Interviewer: The binder covers a patch of loops and a short stretch of strand on a bacterial glutathione peroxidase.

The target sequence is: MQTVYDATVQNAEGETVSLRDYAGRILVIVNTASKCGLVKQLGELQALYDQYEKRGVTVLGFPCDQFNQQEFASQEETMQFCQLNYGVTFPMFQKIDVNGPNEHPLYTFLKRERSGLLSSKIKWNYTKFLIDRQGRVVQRFSPVDSVQSVEKTLSLYL

The starting minibinder, 63 residues long, is: RPLTPVEKRDALDIAIDMAFDGMEAGTPLARTRREIKARLEALGLDEDIEAMLELVDSVYANQ

Computed backbone of the complex, before any changes:
């Protein structure tokens, strides 16, 4: 995998989607959890999407329950929760693993491209990756890095 | 000198590791909170403290 465009994912309906469909856009890739204390970041990511979507920015949300099982078991419940409580309209995909033997190949790639000092492991919900218009990973943000920090960095790529 | 974005990300991720280490070792929550807060203060990451302590509380919460 040379860029994120080599990855395929399953959308909320279970259809296979190539990330190549997002070629030329700036992407914010995030692992989400509906029951997490950081869930307010869903609303902040939606606001970022609303502000920048027409300038070629897309947010890609990947539900994950690996951190204290803070996501619904049902994909339908997850989608309803995000839409009803946070007005999410950016693409949300099927729940995936981001660490371990069953981690999604997209996250194997993201972690390889932007590892931490001692470990590439995803540390918590709401880890964010910024992707340039060529599908290259340009920055990884900690769960506690604000969405405003992401916005500040992405503005350099508009 | 200020931390670079990569140094900041790494410092915040190390603090998350400290939260898991503390929980696993049975360190009282209040002590883990205090140690992580002090570390972020020493690194000039004061604006990240509130969000980090919320995460620490979530790590300690019975699941």
């Amino acid at each position: 995998m040379q860029t994120v465009y080599d990855a395929t994912v399953q959308n909320a309906e279970g259809e296979t989607v190539s990330l190549r469909d997002y070629a030329g856009r700036i992407l914010v890739i995030v692992n989400t959890a509906s029951k997490c204390g950081l869930v307010k970041q869903l609303g902040e990511l939606q606001a970022l999407y609303d502000q920048y979507e027409k300038r070629g920015v897309t947010v890609l949300g990947f539900p994950c329950d690996q951190f204290n099982q803070q996501e619904f078991a049902s994909q339908e419940e997850t989608m309803q929760f995000c839409q009803l409580n946070y007005g999410v309209t950016f693409p949300m995909f099927q729940k995936i693993d981001v660490n371990g033997p069953n981690e999604h190949p997209l996250y194997t790639f993201l972690k390889r491209e932007r590892s931490g000092l001692l470990s590439s492991k995803i540390k918590w919900n709401y880890t964010k990756f910024l992707i340039d218009r060529q599908g290259r990973v340009v920055q990884r943000f900690s769960p506690v890095d604000s969405v405003q920090s992401v916005e500040k960095t992405l503005s350099l790529y508009l | 000198r200020p931390l670079t974005p990569v140094e900041k990300r790494d410092a915040l991720d190390i603090a998350i590791d400290m939260a898991f280490d503390g929980m696993e070792a049975g360190t009282p929550l209040a002590r883990t909170r205090r140690e992580i807060k002090a570390r972020l203060e020493a690194l000039g990451l004061d604006e990240d403290i509130e969000a980090m302590l919320e995460l620490v509380d979530s790590v300690y919460a019975n699941q």

How do they meet?

Designer: Binder helix 1 lies along target Leu117, Lys123 and Arg140 to Asp145, while helix 3 covers target Trp124 and Val144. Every structure and effect here comes from a computed prediction of the interface, and none is measured.

Interviewer: Is predicted binding up, down or flat after Q63S?

Designer: Flat. Neither glutamine nor serine makes a lasting target contact from the binder's tail. The starting sequence remains the working design, the one each variant builds on and is compared with.

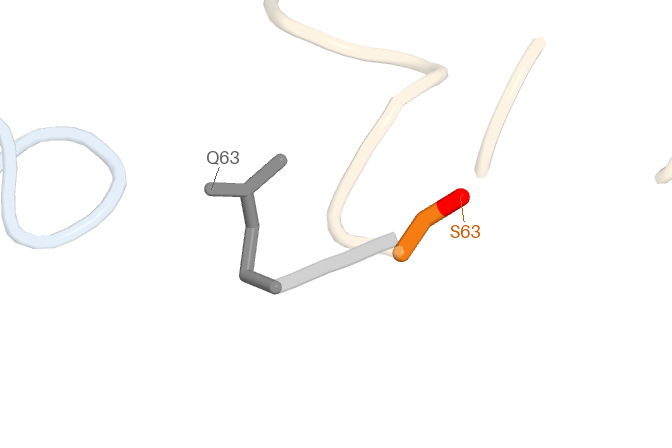
Q63S, with the old binder laid onto the new pose, the old side chain gray and the new orange; target residues, blue in close-ups, are too distant to appear. Only one of the repeated predictions is pictured each time, with dashes for its possible hydrogen bonds; the description keeps to bonds found in a majority of the models.

Interviewer: Is M52I expected to weaken the interaction?

Designer: Yes, greatly. Met52 on binder helix 3 rests against target Val144, and with isoleucine no reliable bound arrangement emerges. Branching near the backbone may fit poorly where flexible methionine sits.

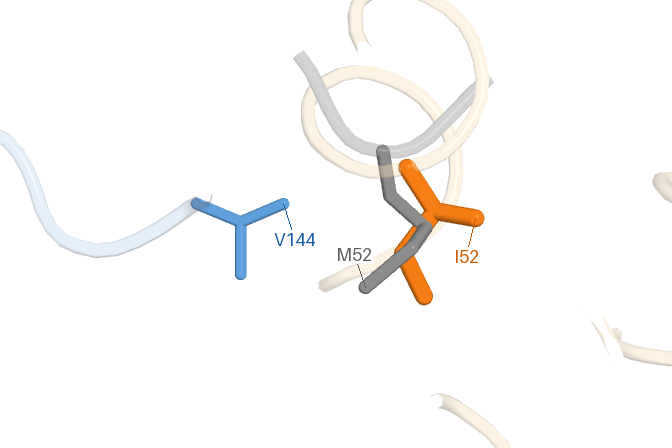
M52I beside target Val144.

Interviewer: How does S58D affect the computed favourability of binding?

Designer: It goes up. Binder Ser58 has a backbone hydrogen bond to target Asn68. Aspartate hydrogen-bonds to the target's Gly37 backbone and Gln70 and leans on Trp124, probably tying helix 3 to these loops. S58D joins the working design.

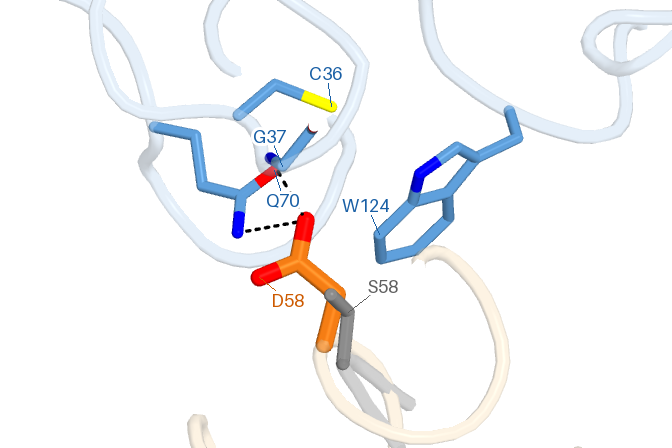
S58D with target Cys36, Gly37, Gln70 and Trp124.

Interviewer: Is it fair to say M52F outperforms the working design?

Designer: No, it is predicted to bind far worse, and the binder cannot be placed with confidence. Since both a ring and a branched chain fare badly, the space by target Val144 seems to need methionine's slender shape.

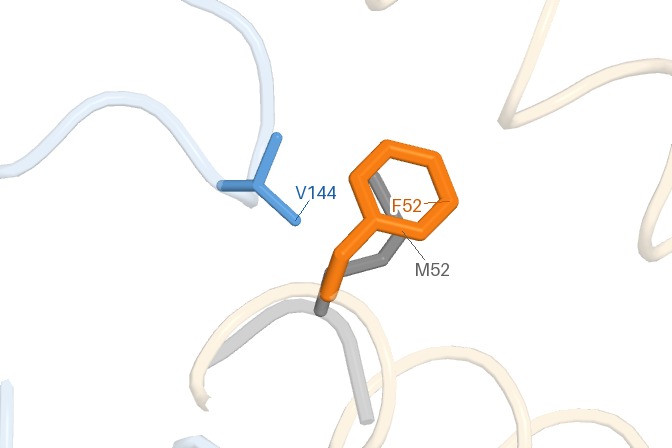
M52F beside target Val144.

Interviewer: Up, down or flat for D10P+D48G+L55A?

Designer: Far down in the prediction, with no dependable pose. Beforehand, binder Asp10 bonds to the target's Leu117 backbone, Asp48 sits near like-charged target Asp145, and Leu55 covers target Trp124 and Val144. Proline and glycine could unsettle the helices, and alanine removes nonpolar bulk, but their effects cannot be separated.

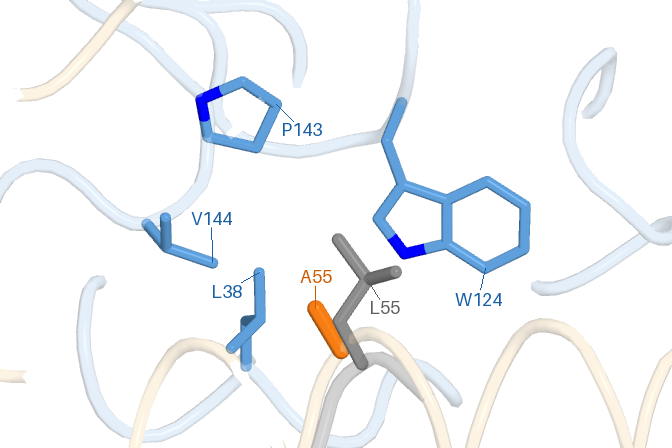
L55A, laid onto the earlier design's pose, with target Leu38, Trp124, Pro143 and Val144.

Interviewer: Does V59M weaken the modelled interaction?

Designer: Yes. Like valine, methionine on helix 3 touches target Trp124, and it adds a backbone hydrogen bond to Asn68. However, binder Phe20 loses its contact with that tryptophan, and binder Arg9 and Leu12 come off target Ser142. The longer chain may displace helix 1.

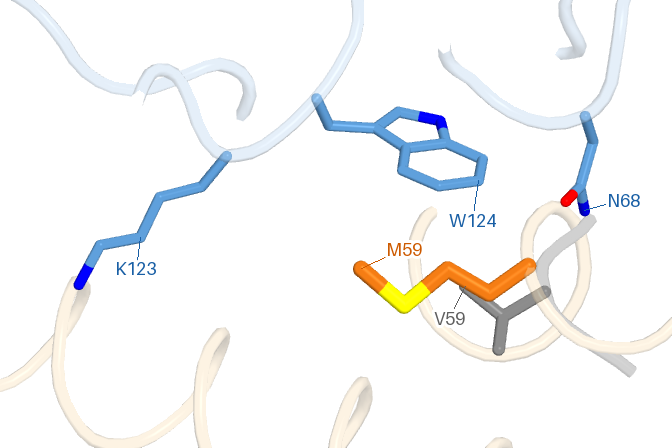
V59M with target Asn68, Lys123 and Trp124.

Interviewer: What does I16W+F20N+L55S do to the favourability of binding?

Designer: It is predicted to fall. Binder position 16 spreads from target Pro143 onto Lys123, Trp124 and Val144, and hydrogen-bonds to Ser142. Position 20 trades Trp124 packing for a bond to the Lys123 backbone, while binder Ser55 leaves Trp124 and only grazes target Leu38 and Val144. The lost nonpolar packing may outweigh the gains.

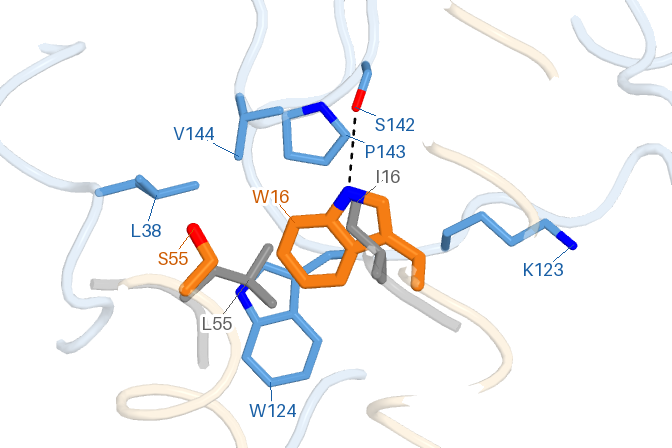
I16W+L55S with target Leu38, Lys123, Trp124 and Ser142 to Val144.

Interviewer: Does P5A+R9M+I16V outperform the working design?

Designer: No, its computed binding is weaker. On helix 1, position 5 skims target Gln139 either way. Binder Met9 keeps arginine's contact with target Arg140 but loses Phe141 and Ser142, and position 16 switches from target Pro143 to Lys123. Binder Leu12 also leaves target Asp145. No single replacement can be blamed.

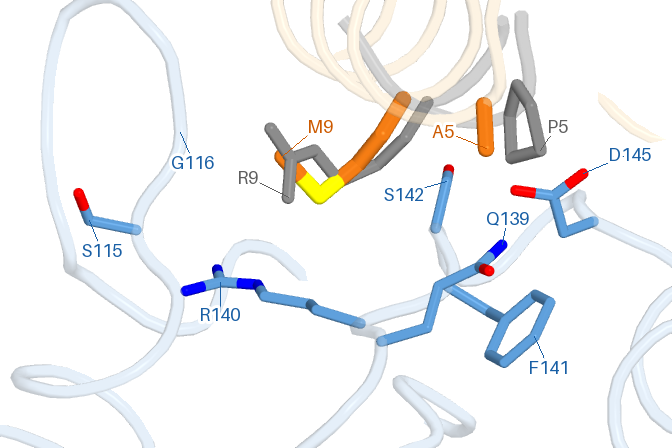
P5A+R9M with target Ser115, Gln139, Arg140, Phe141 and Ser142.

Interviewer: And after I14Q, is binding up, down or flat?

Designer: Up, by prediction, so I14Q is carried forward. Both side chains merely brush target Leu117 from helix 1, and the contacts don't explain the gain.

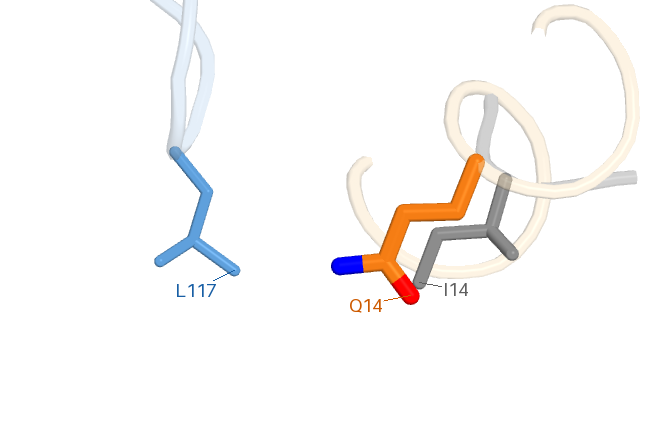
I14Q near target Leu117.

Interviewer: Does K8N+L12T+D13W weaken the interaction?

Designer: Yes, the predicted loss is large, and the pose becomes uncertain. In the working design, binder Lys8 forms a salt bridge with target Asp145, Leu12 nestles against target Ser142, Val144 and Asp145, and Asp13 touches target Lys123 and bonds to Ser142. Changing charge and shape together probably unseats helix 1.

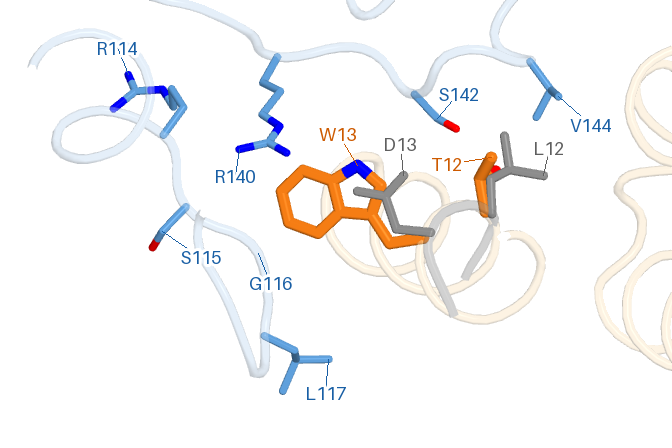
L12T+D13W, laid onto the earlier design's pose, with target Arg114 to Leu117, Arg140, Ser142 and Val144.

Interviewer: How does the computed favourability respond to D58E?

Designer: It is essentially unaffected. Glutamate keeps the bonds to target Gly37 and Asn68 but gives up Gln70 and Trp124. Binder Asn62 gains a hydrogen bond to target Asn68, perhaps compensating. The working design keeps Asp58.

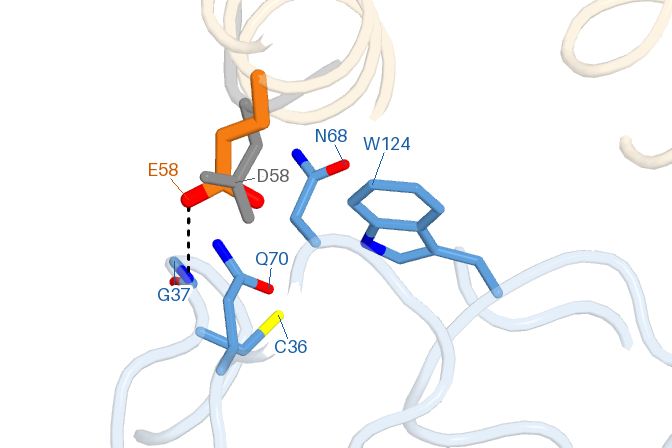
D58E with target Gly37, Asn68, Gln70 and Trp124.

Interviewer: With binder Gln14 in place, does V59M outperform the working design?

Designer: No, it again underperforms in predicted binding. Position 59 still touches target Trp124, but binder Asp58 loses its packing there and its backbone bond to target Asn68. Both times, methionine seems to crowd another binder residue off the tryptophan.

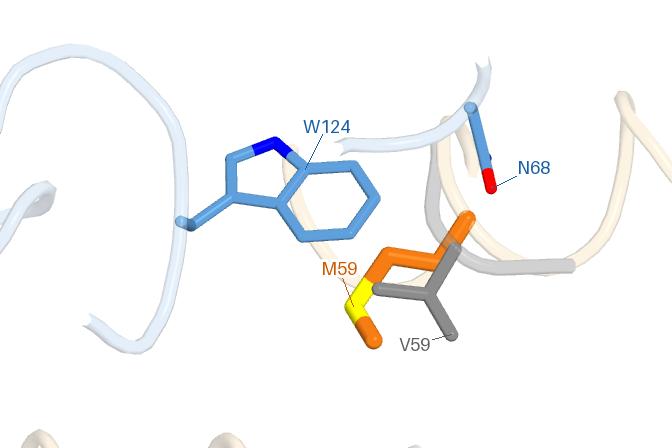
V59M with target Asn68 and Trp124.

Interviewer: Up, down or flat with I16W alone?

Designer: Predicted binding is sharply down. Binder Ile16 fits against target Lys123 and Pro143, whereas tryptophan leaves no trustworthy pose. It may be too bulky here; the smaller residues at binder positions 20 and 55 perhaps make room for it in the earlier combination.

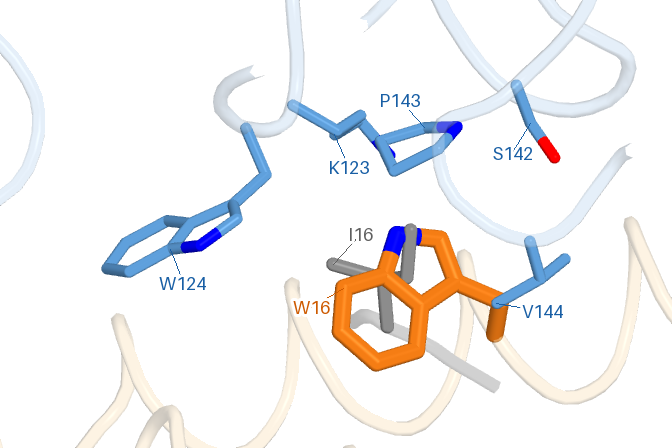
I16W with target Lys123, Trp124 and Ser142 to Val144.

Interviewer: Is D17V predicted to weaken the interaction?

Designer: Yes, severely. Asp17 on binder helix 1 forms a salt bridge with target Lys123. Valine hardly reaches that lysine, and binder Ile16 loses contact with it too. The charge pair likely also holds the lysine in place for packing.

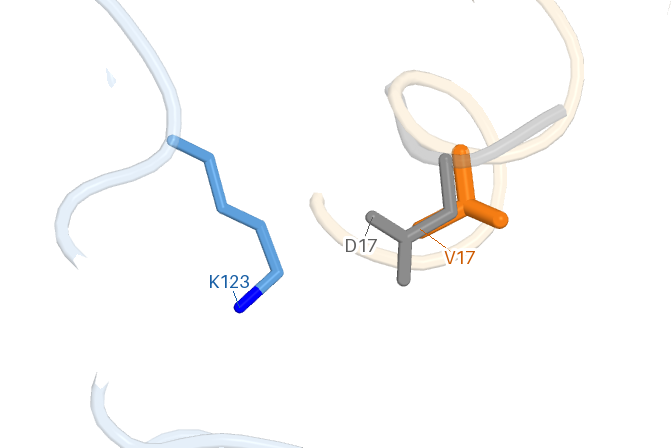
D17V beside target Lys123.

Interviewer: How is the thermodynamic favourability of binding affected by E54I?

Designer: It is expected to rise. Glu54 on binder helix 3 only skirts target Gly37, Leu38 and Lys40, while isoleucine settles onto the glycine and leucine. A nonpolar side chain apparently suits that patch better. E54I is kept.

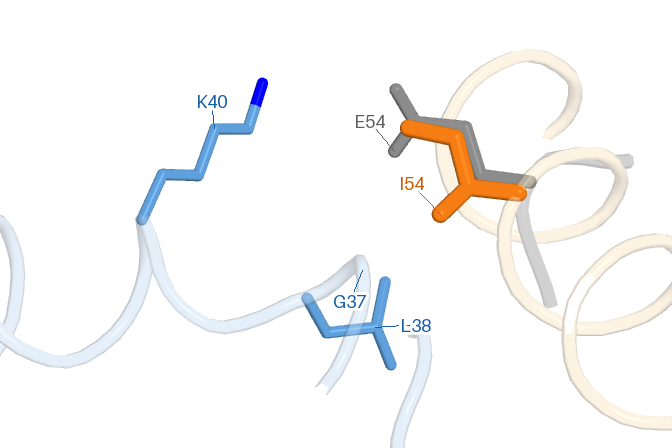
E54I with target Gly37, Leu38 and Lys40.

Interviewer: Would you say R9L+L55V+D58E outperforms the working design?

Designer: Yes, it is predicted to bind better. Binder Leu9 lies against target Ser115, Arg140 and Ser142, giving up Phe141 but removing a positive charge beside Arg140. Position 55 keeps target Trp124 and exchanges Val144 for target Leu38. Binder Glu58 retains aspartate's hydrogen bonds, though not its Trp124 contact. Binder Pro5, Lys8 and Asp10 also gain contacts. Relief of charge repulsion is plausible, but the credit belongs to the set, and all three are carried forward.

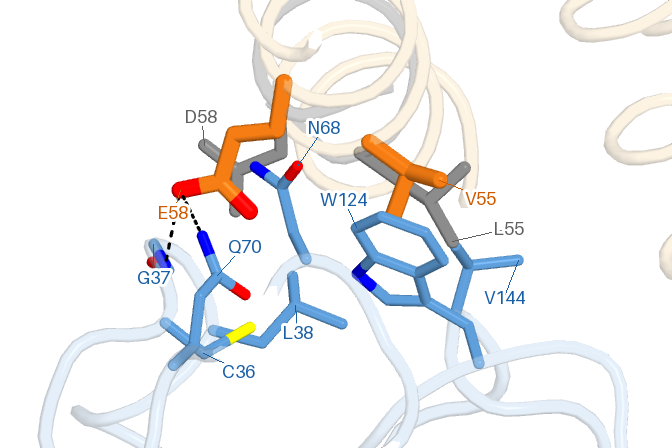
L55V+D58E with target Gly37, Leu38, Asn68, Gln70, Trp124 and Val144.

Interviewer: Is modelled binding up, down or flat after Q14T?

Designer: Flat. Binder Gln14 now just grazes target Leu118, and threonine makes no persistent contact, so little seems at stake. Gln14 stays.

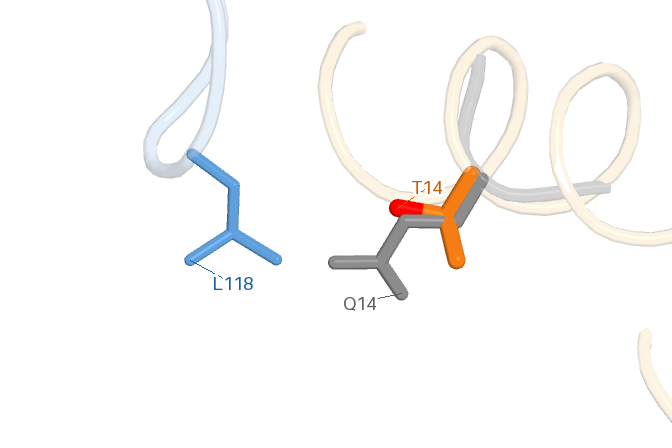
Q14T near target Leu118.

Interviewer: Does D13A+F20D+N62Q weaken the interaction?

Designer: Yes, in the prediction. Binder Ala13 still touches target Lys123 but lacks aspartate's salt bridge to Arg140 and hydrogen bond to Ser142. Position 20 loses target Trp124. Binder Gln62 reaches that ring and still touches target Asn68, but no longer bonds to it. The helix 1 losses may dominate, though none is isolated.

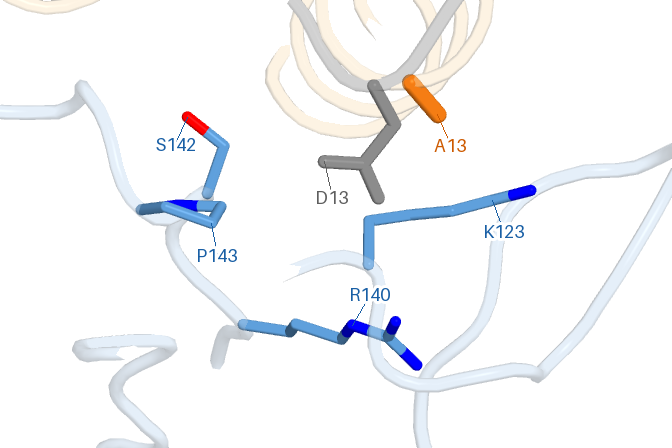
D13A with target Lys123, Arg140, Ser142 and Pro143.

Interviewer: What happens to the computed favourability with D17E?

Designer: It stays about the same. Glutamate preserves both the packing and the salt bridge with target Lys123. Set beside D17V, this suggests that charge matters more than length. The working design keeps Asp17.

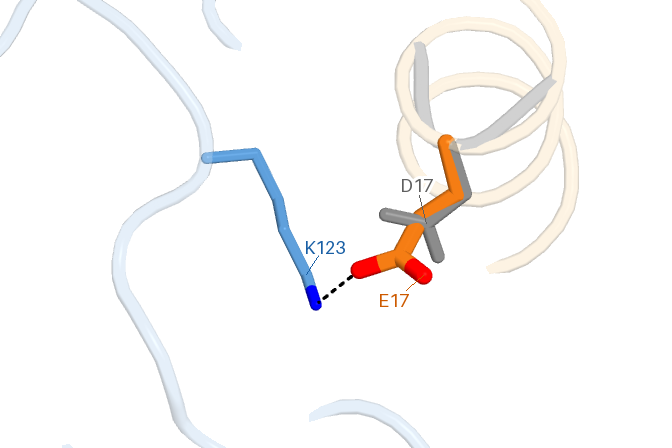
D17E beside target Lys123.

Interviewer: Which design comes out best overall?

Designer: The one carrying R9L+I14Q+E54I+L55V+S58E relative to the start. It is predicted to bind far better, with a confidently modelled interface.

Its sequence is: RPLTPVEKLDALDQAIDMAFDGMEAGTPLARTRREIKARLEALGLDEDIEAMLIVVDEVYANQ

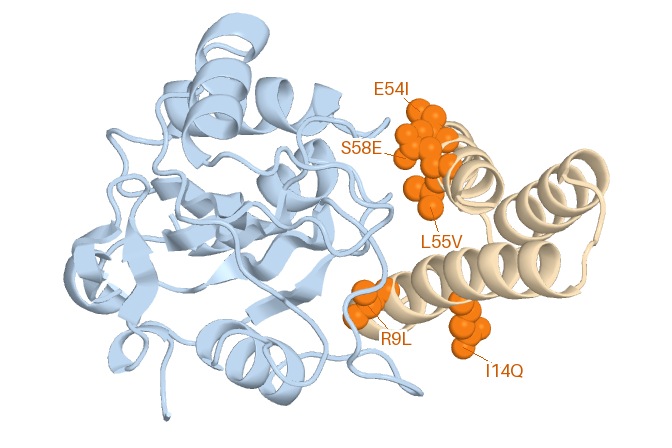
The whole final complex, with the target pale blue, the binder pale orange and side chains that differ from the start as orange spheres.

Interviewer: So what does this target want from a binder?

Designer: On helix 1, the predictions favour complementary charges around a nonpolar centre. The clearest case is aspartate or glutamate at binder position 17, facing target Lys123. Binder Asp13 pairs with target Arg140, and binder Lys8 with target Asp145, while the binder's Leu9, Leu12, Ile16 and Phe20 supply the packing. Support for most of these comes from combined replacements.

On helix 3, they favour Met52 against target Val144, Ile54 against target Gly37 and Leu38, and compact nonpolar residues at 55 and 59 around target Trp124. An acidic side chain at 58 can hydrogen-bond to the nearby target loops. Binder position 63 looks tolerant, and position 14 does about equally well with glutamine or threonine.

They disfavour isoleucine or phenylalanine at 52, tryptophan at 16, methionine at 59 and valine at 17. Combinations that put proline and glycine into the helices, or turn the binder's Phe20 polar, also lower predicted binding. Throughout, a side chain that fits its space appears to count for more than one that simply touches more of the target.